# Editing an antibody against a Winslowiella DUF2622 protein

The starting design is an antibody Fv that meets its target, a DUF2622 domain-containing protein from Winslowiella, through the three loops of its heavy chain. All structures and binding outcomes here come from a prediction model, and none is measured.

Target sequence: MANFTVRIELNQATYDDLERLHDLLLAAGYSNLIEDISGTRFYLPLKEYVLASNSSAQQVLKQVERIAASVRPDPKILVTEAVSRCWLLAER

Starting design: VH: QVQLQESGPGLVKPSETLSVTCTVSGGSIETGLYYWGWIRQPPGKGLEWIGSIDVYGTSYYNPSLKSRVTISVDTSKNQFSLKLSSVTAADTAVYYCARLQGDLDDNDDPEDPRFFDHWGQGTLVTVSS VL: DIQMTQSPSTLSASVGDSVTITCRASQSISSKLAWYQQKPGKAPKLLIYKASTLQSGVPSRFSGSGSGTEFTLTISSLQPDDFATYYCQQYYDYPLTFGQGTKLEIK

Here is the predicted structure of the unmutated complex.
Amino acid sequence: MANFTVRIELNQATYDDLERLHDLLLAAGYSNLIEDISGTRFYLPLKEYVLASNSSAQQVLKQVERIAASVRPDPKILVTEAVSRCWLLAER
Amino acid sequence: QVQLQESGPGLVKPSETLSVTCTVSGGSIETGLYYWGWIRQPPGKGLEWIGSIDVYGTSYYNPSLKSRVTISVDTSKNQFSLKLSSVTAADTAVYYCARLQGDLDDNDDPEDPRFFDHWGQGTLVTVSS
Amino acid sequence: DIQMTQSPSTLSASVGDSVTITCRASQSISSKLAWYQQKPGKAPKLLIYKASTLQSGVPSRFSGSGSGTEFTLTISSLQPDDFATYYCQQYYDYPLTFGQGTKLEIK
């Protein structure tokens, strides 16, 4: 089980596009919340999502590309398999 | 399509606290894309912004009301609420909740939301003995 | 605080006319201006943001222009549905402020 952080930029997006992308990613098991060891959840910055999965980074990239491209063509996507993460973010 | 609906008592006694809740449907307040705000309109008069809040706990209040106003979010109910303390007859108005949107910058990142793209129907709150 | 002044306060016009409503800011607000339409007993409806960008679903006979301190809303070929009160709103800086409104009445 690996922890992924995903950053997605759409080209010429509207607010409706950003909201649709959010909904599609959540339906696919991604989250805009990151959880610490105590189970406390924090809001990620806009355009960032997380996933815990047995998939490879390349498989995660393919899935996110399919989702994001369904909203707007030619998305920019970065998938990172995290070794550790630290943050200063708003608690849910 | 997002919808906003105000609810609360229509009559408040002077010196007490005015309280209105906005229920959001057809969209989630937890996306982080929008601010959520309150505007009031005294009968026959213009519009006054009361304040705005996001899901992160960042709020902005009109300085004219800041000492008396609190806006809060309940993410579990997809709601946000207004409290205005120590009311007088001057606080009689139609109270609107609204979703705030901003312009997108050159990187298609949302700027701070500051204009009102969707409004509730409004609820009249009368301050009277 | 940025004061927004609309003119005229009341405007009478006939169906088919073209009208212009003016909004002036007490200091430069760049293009951070929105226009709203309000009918009696109803909530305001967003028409235009960023001075000239038409909100989705708003008829193209509505147009906005201006930047800095002077802004206009133009309604070409007035329809019966257009008789309402119009408000401008600046969003350059807090507090967010509205103009006092322009009532467009049927002649």
């Amino acid at each position: 089980m690996a922890n992924f952080t995903v950053r997605i930029e759409l080209n010429q997006a509207t607010y409706d596009d950003l909201e649709r992308l959010h909904d599609l990613l959540l339906a696919a098991g991604y989250s805009n919340l990151i959880e610490d060891i105590s189970g406390t959840r924090f809001y990620l910055p806009l355009k960032e999502y997380v996933l815990a999965s047995n998939s490879s980074a390349q498989q995660v990239l393919k899935q996110v590309e399919r989702i994001a491209a369904s909203v707007r063509p030619d998305p920019k996507i970065l998938v990172t398999e995290a070794v550790s993460r630290c943050w200063l973010l708003a608690e849910r | 399509q997002v919808q906003l609906q105000e609810s609360g008592p229509g009559l408040v006694k002077p010196s007490e606290t005015l309280s209105v809740t906005c229920t959001v449907s057809g969209g989630s307040i937890e996306t982080g894309l929008y601010y959520w705000g309150w505007i009031r309109q005294p009968p026959g008069k213009g519009l006054e912004w009361i304040g705005s809040i996001d899901v992160y706990g960042t709020s902005y209040y009109n300085p004219s009301l800041k000492s008396r106003v609190t806006i809060s979010v309940d993410t579990s109910k997809n709601q946000f609420s207004l409290k205005l303390s120590s009311v007088t007859a001057a606080d009689t108005a139609v109270y609107y909740c609204a979703r705030l949107q901003g312009d997108l910058d050159d990187n298609d990142d949302p700027e701070d939301p500051r204009f009102f793209d969707h409004w509730g129907q409004g609820t009249l709150v009368t301050v009277s003995s | 605080d940025i004061q927004m002044t609309q003119s005229p306060s009341t405007l009478s016009a006939s169906v088919g006319d073209s009208v212009t409503i003016t909004c002036r800011a007490s200091q430069s607000i760049s293009s951070k201006l929105a226009w709203y339409q309000q009918k009696p007993g109803k909530a305001p409806k967003l028409l235009i943001y960023k001075a000239s960008t038409l909100q989705s679903g708003v008829p193209s006979r509505f147009s906005g222009s201006g930047s800095g301190t002077e802004f206009t809303l133009t309604i070409s070929s007035l329809q019966p549905d257009d008789f309402a009160t119009y408000y401008c709103q600046q969003y350059y800086d807090y507090p967010l402020t509205f103009g006092q409104g322009t009532k467009l009445e049927i002649k």

Residues are numbered sequentially along each chain, not by an antibody numbering scheme.

CDR-H1 lies against a target helix carrying Tyr15, Leu18, Glu19 and His22, and also reaches target Asn32, Tyr43, Leu46 and Arg92. CDR-H2 rests on target Tyr43 and Ala90. CDR-H3 gathers around target Tyr15, touches the loop before it, and forms salt bridges with Glu19 and Lys47. Each candidate is built from, and compared with, the best design so far: the working design.

## Heavy-chain T31P

Once T31P is introduced, the antibody becomes a weaker predicted binder. Proline packs against target His22 as threonine does, but its CDR-H1 neighbors shift. Heavy-chain Leu33 and Tyr34 gain contacts with the helix, while Glu30 loses its backbone hydrogen bond to target Asn32 and its packing on Tyr43. Proline's rigid backbone may suit this loop poorly.

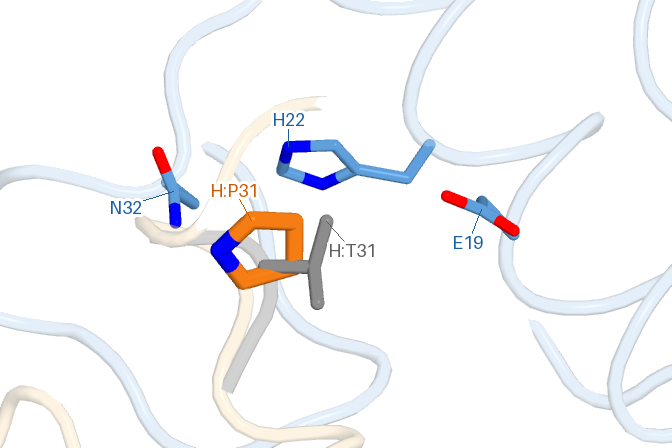
Heavy-chain T31P near target Glu19, His22 and Asn32, with the old side chain gray, the new one orange and target residues blue. The close-ups each come from a single predicted structure, whose polar contacts are dashed; a bond that most other predictions lack is treated as absent in the text.

## Heavy-chain L104I

With L104I, predicted binding improves. In CDR-H3, isoleucine keeps leucine's contact with target Tyr15 but gives up Thr14. Meanwhile, heavy-chain Glu111 gains a backbone hydrogen bond to Tyr15, and Tyr34 packs against target Glu19. The differently branched side chain may let the loops settle more favorably on the helix. The edit joins the working design.

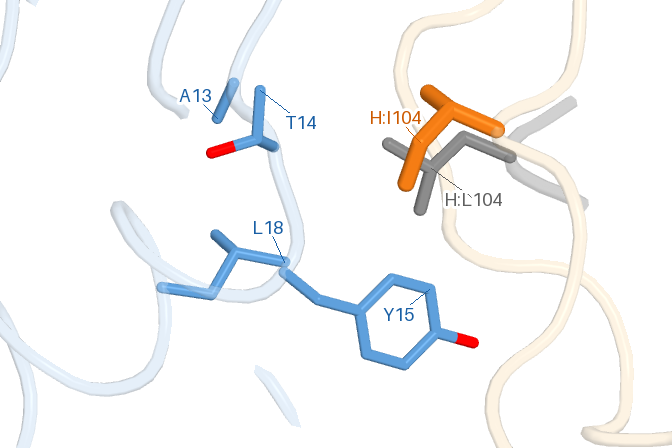
Heavy-chain L104I with target Ala13, Thr14, Tyr15 and Leu18.

## Heavy-chain T31I

For T31I, the prediction is that binding holds about level. The larger, nonpolar isoleucine touches target Glu19 as well as His22, but heavy-chain Leu33 loses contact with target Leu46. Gain and loss may cancel, and the working design keeps its threonine.

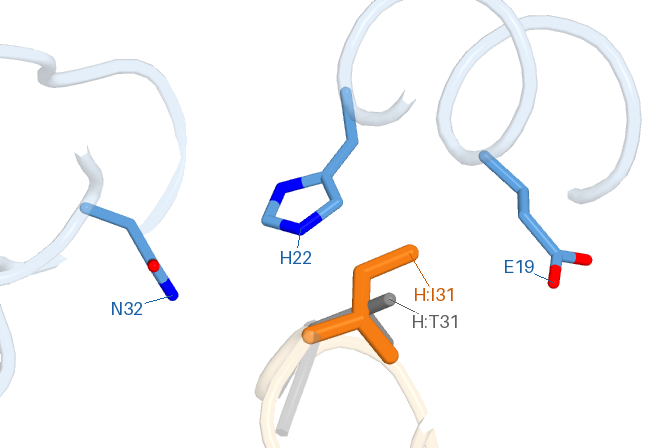
Heavy-chain T31I with target Glu19, His22 and Asn32.

## Heavy-chain E30Y and P110M

Taken together, E30Y and P110M appear to disfavor modelled binding strongly. Heavy-chain Glu30 forms a salt bridge with target Arg92 and both hydrogen-bonds to and packs against Tyr43. Tyrosine gives these up and leans on target Leu26, keeping the backbone bond to Asn32.

In CDR-H3, Met110 retains proline's contacts with target Tyr15 and Leu18 and adds Leu46, which heavy-chain Leu33 lets go. The missing acid is a plausible cause, though replacing proline could also loosen the loop.

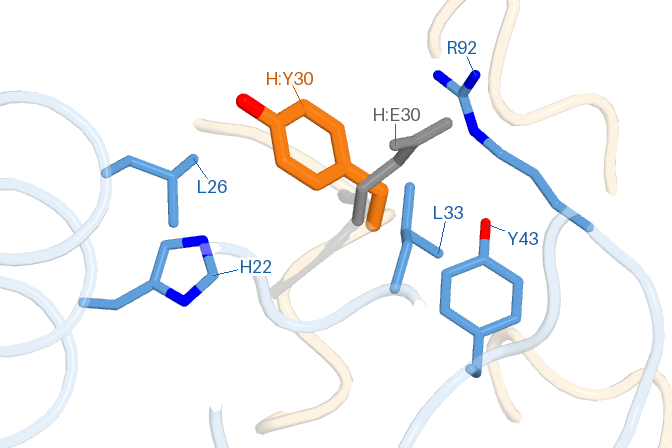
Heavy-chain E30Y with target His22, Leu26, Leu33, Tyr43 and Arg92.

## Heavy-chain T31S, Y34K and Y56I

Once T31S, Y34K and Y56I are in place, predicted binding is far weaker, and the model cannot place the antibody with confidence. In the working design, Thr31 touches target His22, Tyr56 covers Tyr43 and Ala90, and Tyr34 packs on Tyr15 and Glu19 while hydrogen-bonding to the latter. Lysine might seem a natural partner for Glu19, but it lacks tyrosine's flat packing surface. Without a reliable pose, the cause stays open.

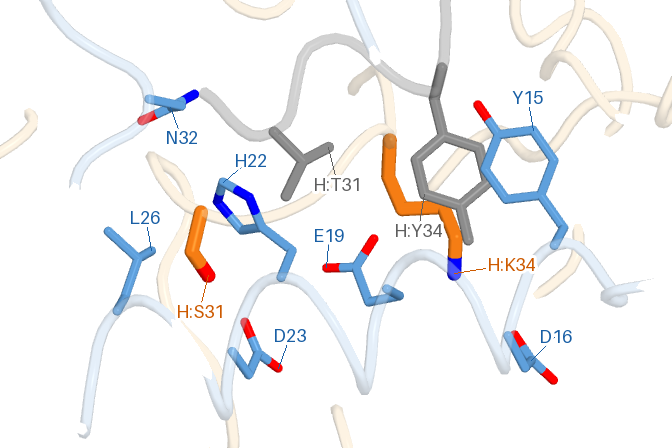
Heavy-chain Y34K and T31S with target residues including Tyr15, Glu19 and His22.

## Heavy-chain T31I, I104L and R114Q

With T31I, I104L and R114Q, computed binding improves. Ile31 again spans target Glu19 and His22. The restored Leu104 touches target Thr14, Tyr15 and Leu18, while position 114 has no steady target contact as either arginine or glutamine.

Elsewhere in CDR-H3, Asn107 gains a backbone hydrogen bond to target Lys47, and Asp108 packs on Ala13 and bonds to its backbone. Heavy-chain Leu33 loses target Glu19, and Glu111 loses Tyr15.

Earlier, T31I alone was neutral and isoleucine beat leucine at 104, so context seems to matter. Gln114 might reshape the loop indirectly, but it is never tested alone. All three edits carry forward.

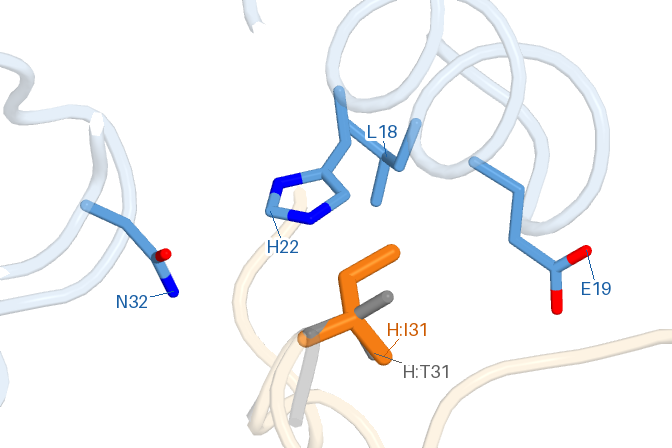
Heavy-chain T31I with target Leu18, Glu19, His22 and Asn32.

## Heavy-chain G32Y and Y34G

For G32Y and Y34G, the prediction is that binding worsens sharply, with no dependable pose. The pair puts a bulky ring where glycine only grazes target Leu46, and removes the ring that engages Tyr15 and Glu19. Either crowding or lost contact could be responsible.

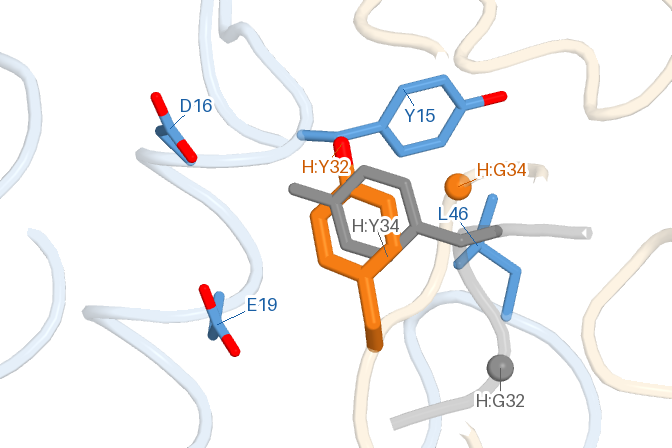
Heavy-chain Y34G and G32Y with target Tyr15, Asp16, Glu19 and Leu46.

## Heavy-chain I31N, L104W and D108N

As a set, I31N, L104W and D108N appear to disfavor predicted binding heavily. Asn31 hydrogen-bonds to target Glu19 and still touches His22. Trp104 keeps target Tyr15 and Leu18 but loses Thr14.

Asp108 grips the target loop at Gln12 and Ala13 through packing and hydrogen bonds to the backbone, and Asn108 trades that grip for a backbone bond to Lys47. A carboxylate is a good acceptor for backbone NH groups, so neutralizing it may be costly, although the bulky tryptophan could also displace the loop.

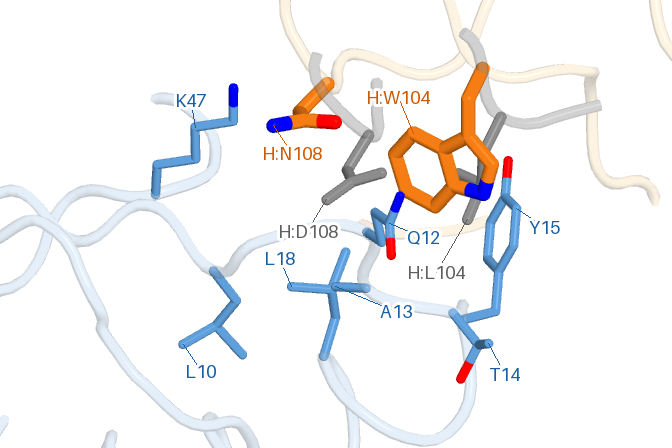
Heavy-chain D108N and L104W with target residues including Gln12, Ala13, Tyr15 and Lys47.

## Heavy-chain D54N and D112E

Once D54N and D112E are introduced, the antibody becomes a tighter predicted binder. Neither position touches the target steadily, before or after, so the contacts do not explain the gain. Removing a charge from CDR-H2 or lengthening an acid in CDR-H3 might influence loop shape. Both edits enter the working design.

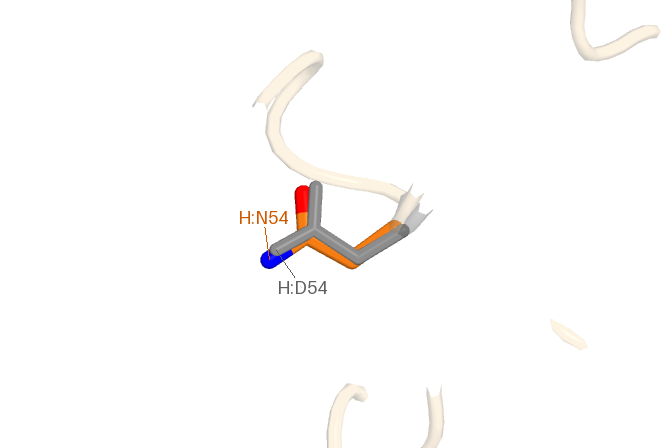
Heavy-chain D54N, with no target residue close enough to be drawn.

## Heavy-chain R99N, L104V and D108Q

With R99N, L104V and D108Q, modelled binding weakens greatly. Short, neutral Asn99 cannot reproduce arginine's salt bridge with target Glu19. Val104 reaches only target Tyr15, losing Thr14 and Leu18, and Gln108 moves from target Gln12 and Ala13 to Glu9 and Leu10. CDR-H3 is disturbed in several places, and their costs cannot be separated.

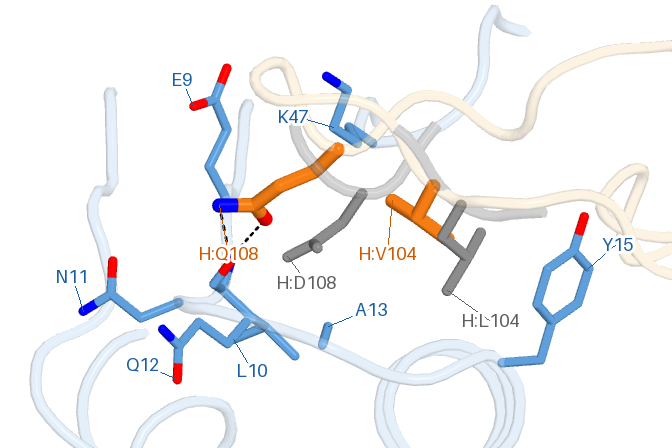
Heavy-chain D108Q and L104V with target residues including Glu9, Leu10, Gln12, Ala13 and Tyr15.

## Heavy-chain L33R and Y34N

For L33R and Y34N, the prediction is much poorer binding. Arg33 touches the same target residues as leucine (Tyr15, Leu18 and Leu46) but brings a charge into a largely nonpolar patch. Asn34 just brushes Tyr15 and loses Glu19 altogether. Heavy-chain Glu30 also releases target Asn32, and Asp108 drifts from Gln12 toward Leu10 and Leu18. Both the misplaced charge and the missing ring may contribute.

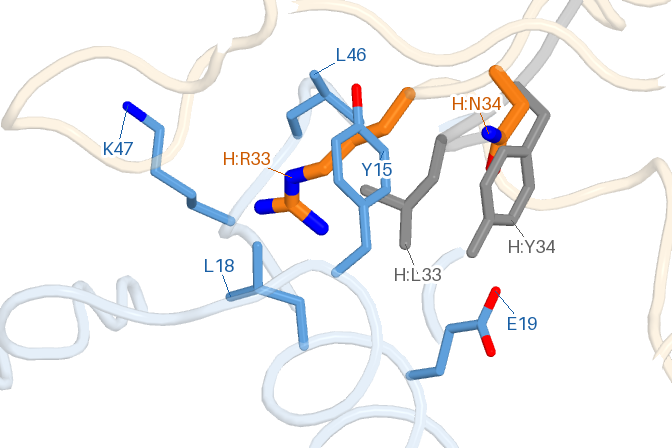
Heavy-chain L33R and Y34N with target Tyr15, Leu18, Glu19, Leu46 and Lys47.

## Heavy-chain G102V

Taken on its own, G102V appears to disfavor predicted binding strongly. The backbone hydrogen bond from this position to target Tyr15 survives, but contacts farther along CDR-H3 change. Asn107 loses its bond to target Lys47, and Asp108 leaves Gln12 and forms a salt bridge with Lys47. Glycine probably permits a close approach or a backbone shape that branched valine resists.

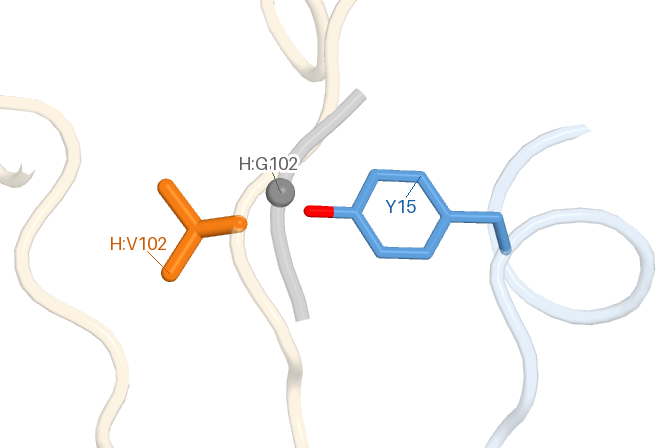
Heavy-chain G102V with target Tyr15.

## Heavy-chain E30L

Once E30L is introduced, the antibody becomes a far weaker predicted binder. Leucine preserves both the packing on target Tyr43 and the backbone bond to Asn32. Only the carboxylate's contacts vanish: the hydrogen bond to Tyr43 and the salt bridge with Arg92. This single edit suggests that the position needs glutamate's polar chemistry, and that similar bulk is not enough.

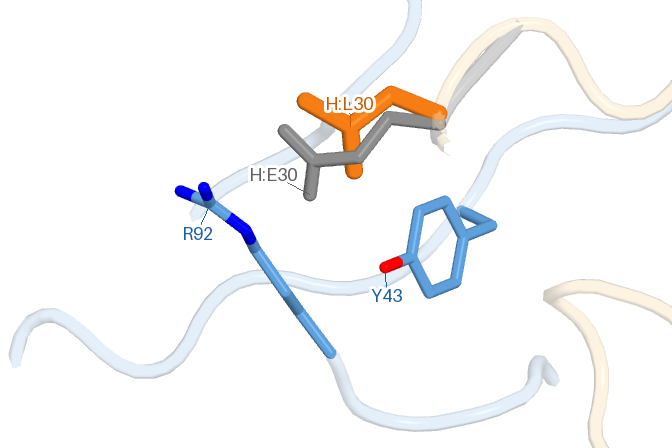
Heavy-chain E30L with target Tyr43 and Arg92.

## Heavy-chain I31H, G32M and Y56V

With I31H, G32M and Y56V, computed binding weakens. His31 and Val56 touch the same target residues as their predecessors, and Met32 adds packing on target Tyr43, Pro45 and Leu46. However, heavy-chain Glu30 loses its backbone bond to target Asn32, and Arg99 loses its salt bridge with Glu19. The new packing may come at the expense of the surrounding polar contacts.

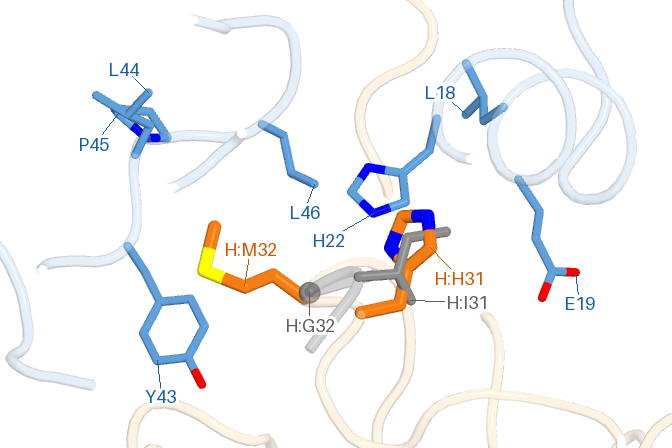
Heavy-chain I31H and G32M with target residues including Glu19, His22, Tyr43, Pro45 and Leu46.

## Heavy-chain E30L, R99H and Q101L

For E30L, R99H and Q101L, predicted binding worsens severely. Leu30 retains only packing on target Tyr43, His99 has no steady hold on Glu19, and Leu101 rests on Tyr15 as glutamine does. Heavy-chain Tyr56 gains a hydrogen bond to the backbone of target Leu44, apparently too little to compensate. E30L alone already causes a large drop, so the other edits are hard to judge.

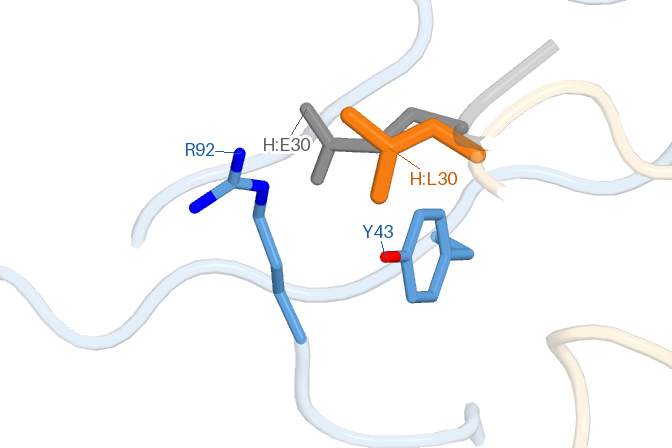
Heavy-chain E30L in this candidate, with target Tyr43 and Arg92.

## Heavy-chain E30Q, Y34K and D109M

Together, E30Q, Y34K and D109M appear to disfavor modelled binding strongly, and no trustworthy pose emerges. The edits remove the acids that pair with target Arg92 and Lys47, along with the ring beside Tyr15 and Glu19. Amid so much change, the candidate cannot show whether glutamine could stand in for heavy-chain Glu30.

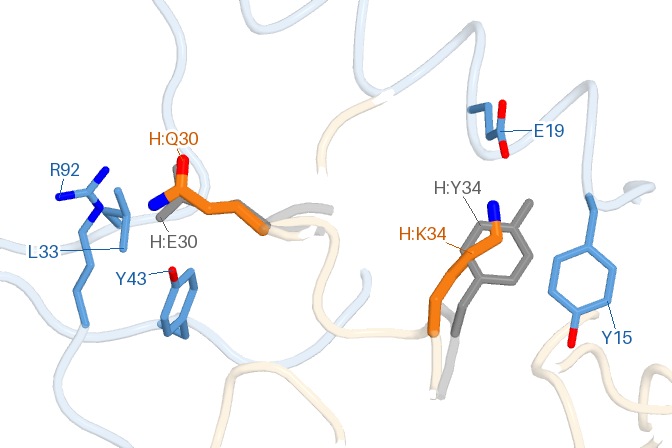
Heavy-chain E30Q and Y34K, laid onto the working design's pose, with target Tyr15, Glu19, Leu33, Tyr43 and Arg92.

## Heavy-chain I31W, V55F and Y56L

Once I31W, V55F and Y56L are introduced, predicted binding is much weaker. Trp31 adds target Leu46 to its contacts with Glu19 and His22. Phe55 stays on target Tyr43, and Leu56 on Tyr43 and Ala90. Yet heavy-chain Glu30 loses its bond to target Asn32, and Asp108 swaps packing on Gln12 and Ala13 for contacts with Leu10 and Leu18. The larger rings may nudge the antibody out of position.

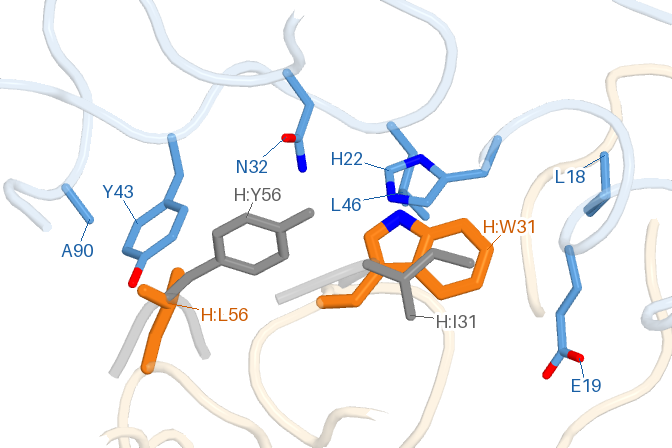
Heavy-chain I31W and Y56L with target residues including Glu19, His22, Tyr43, Leu46 and Ala90.

## The resulting design

The best design overall carries heavy-chain T31I, D54N, D112E and R114Q, with position 104 back at leucine and the light chain unchanged. It is predicted to bind far better than the start, with a confidently modelled interface. Among the changed residues, only Ile31 touches the target steadily.

Final design: VH: QVQLQESGPGLVKPSETLSVTCTVSGGSIEIGLYYWGWIRQPPGKGLEWIGSINVYGTSYYNPSLKSRVTISVDTSKNQFSLKLSSVTAADTAVYYCARLQGDLDDNDDPEEPQFFDHWGQGTLVTVSS VL: DIQMTQSPSTLSASVGDSVTITCRASQSISSKLAWYQQKPGKAPKLLIYKASTLQSGVPSRFSGSGSGTEFTLTISSLQPDDFATYYCQQYYDYPLTFGQGTKLEIK

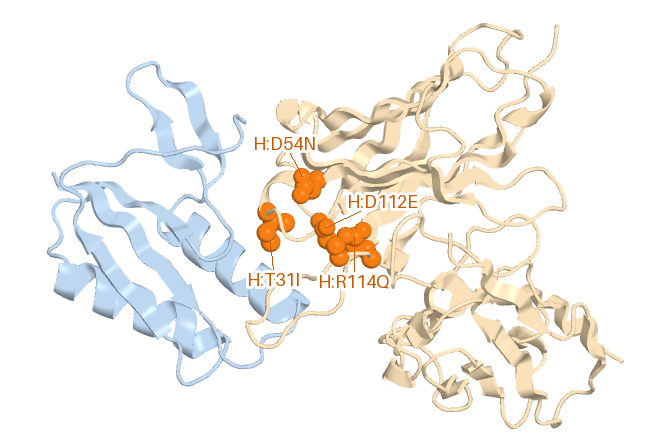
The final complex, with the target pale blue, the antibody pale orange and side chains that differ from the start as orange spheres.

## What this target wants from a binder

The predictions favor nonpolar packing around target Tyr15, Leu18 and Leu46, bordered by matched charges. Single edits give the clearest evidence: heavy-chain position 30 needs its acid facing target Tyr43 and Arg92, and position 102 does best as glycine. Position 31 accepts threonine or isoleucine against target His22, while position 104 suits leucine or isoleucine depending on context.

Combined edits, which are less conclusive, favor keeping heavy-chain Leu33 in the nonpolar patch, Tyr34 against target Tyr15 and Glu19, and Arg99 paired with Glu19. They also favor Asp108 at the backbone of target Gln12 and Ala13, Asp109 opposite Lys47, and Val55 and Tyr56 over Tyr43.

The predictions argue against proline at heavy-chain 31, bulk at 32 or 102, and trading charged contacts for extra packing. They leave room for modest changes at loop positions that do not touch the target, which feature in both of the combined edits that improve modelled binding.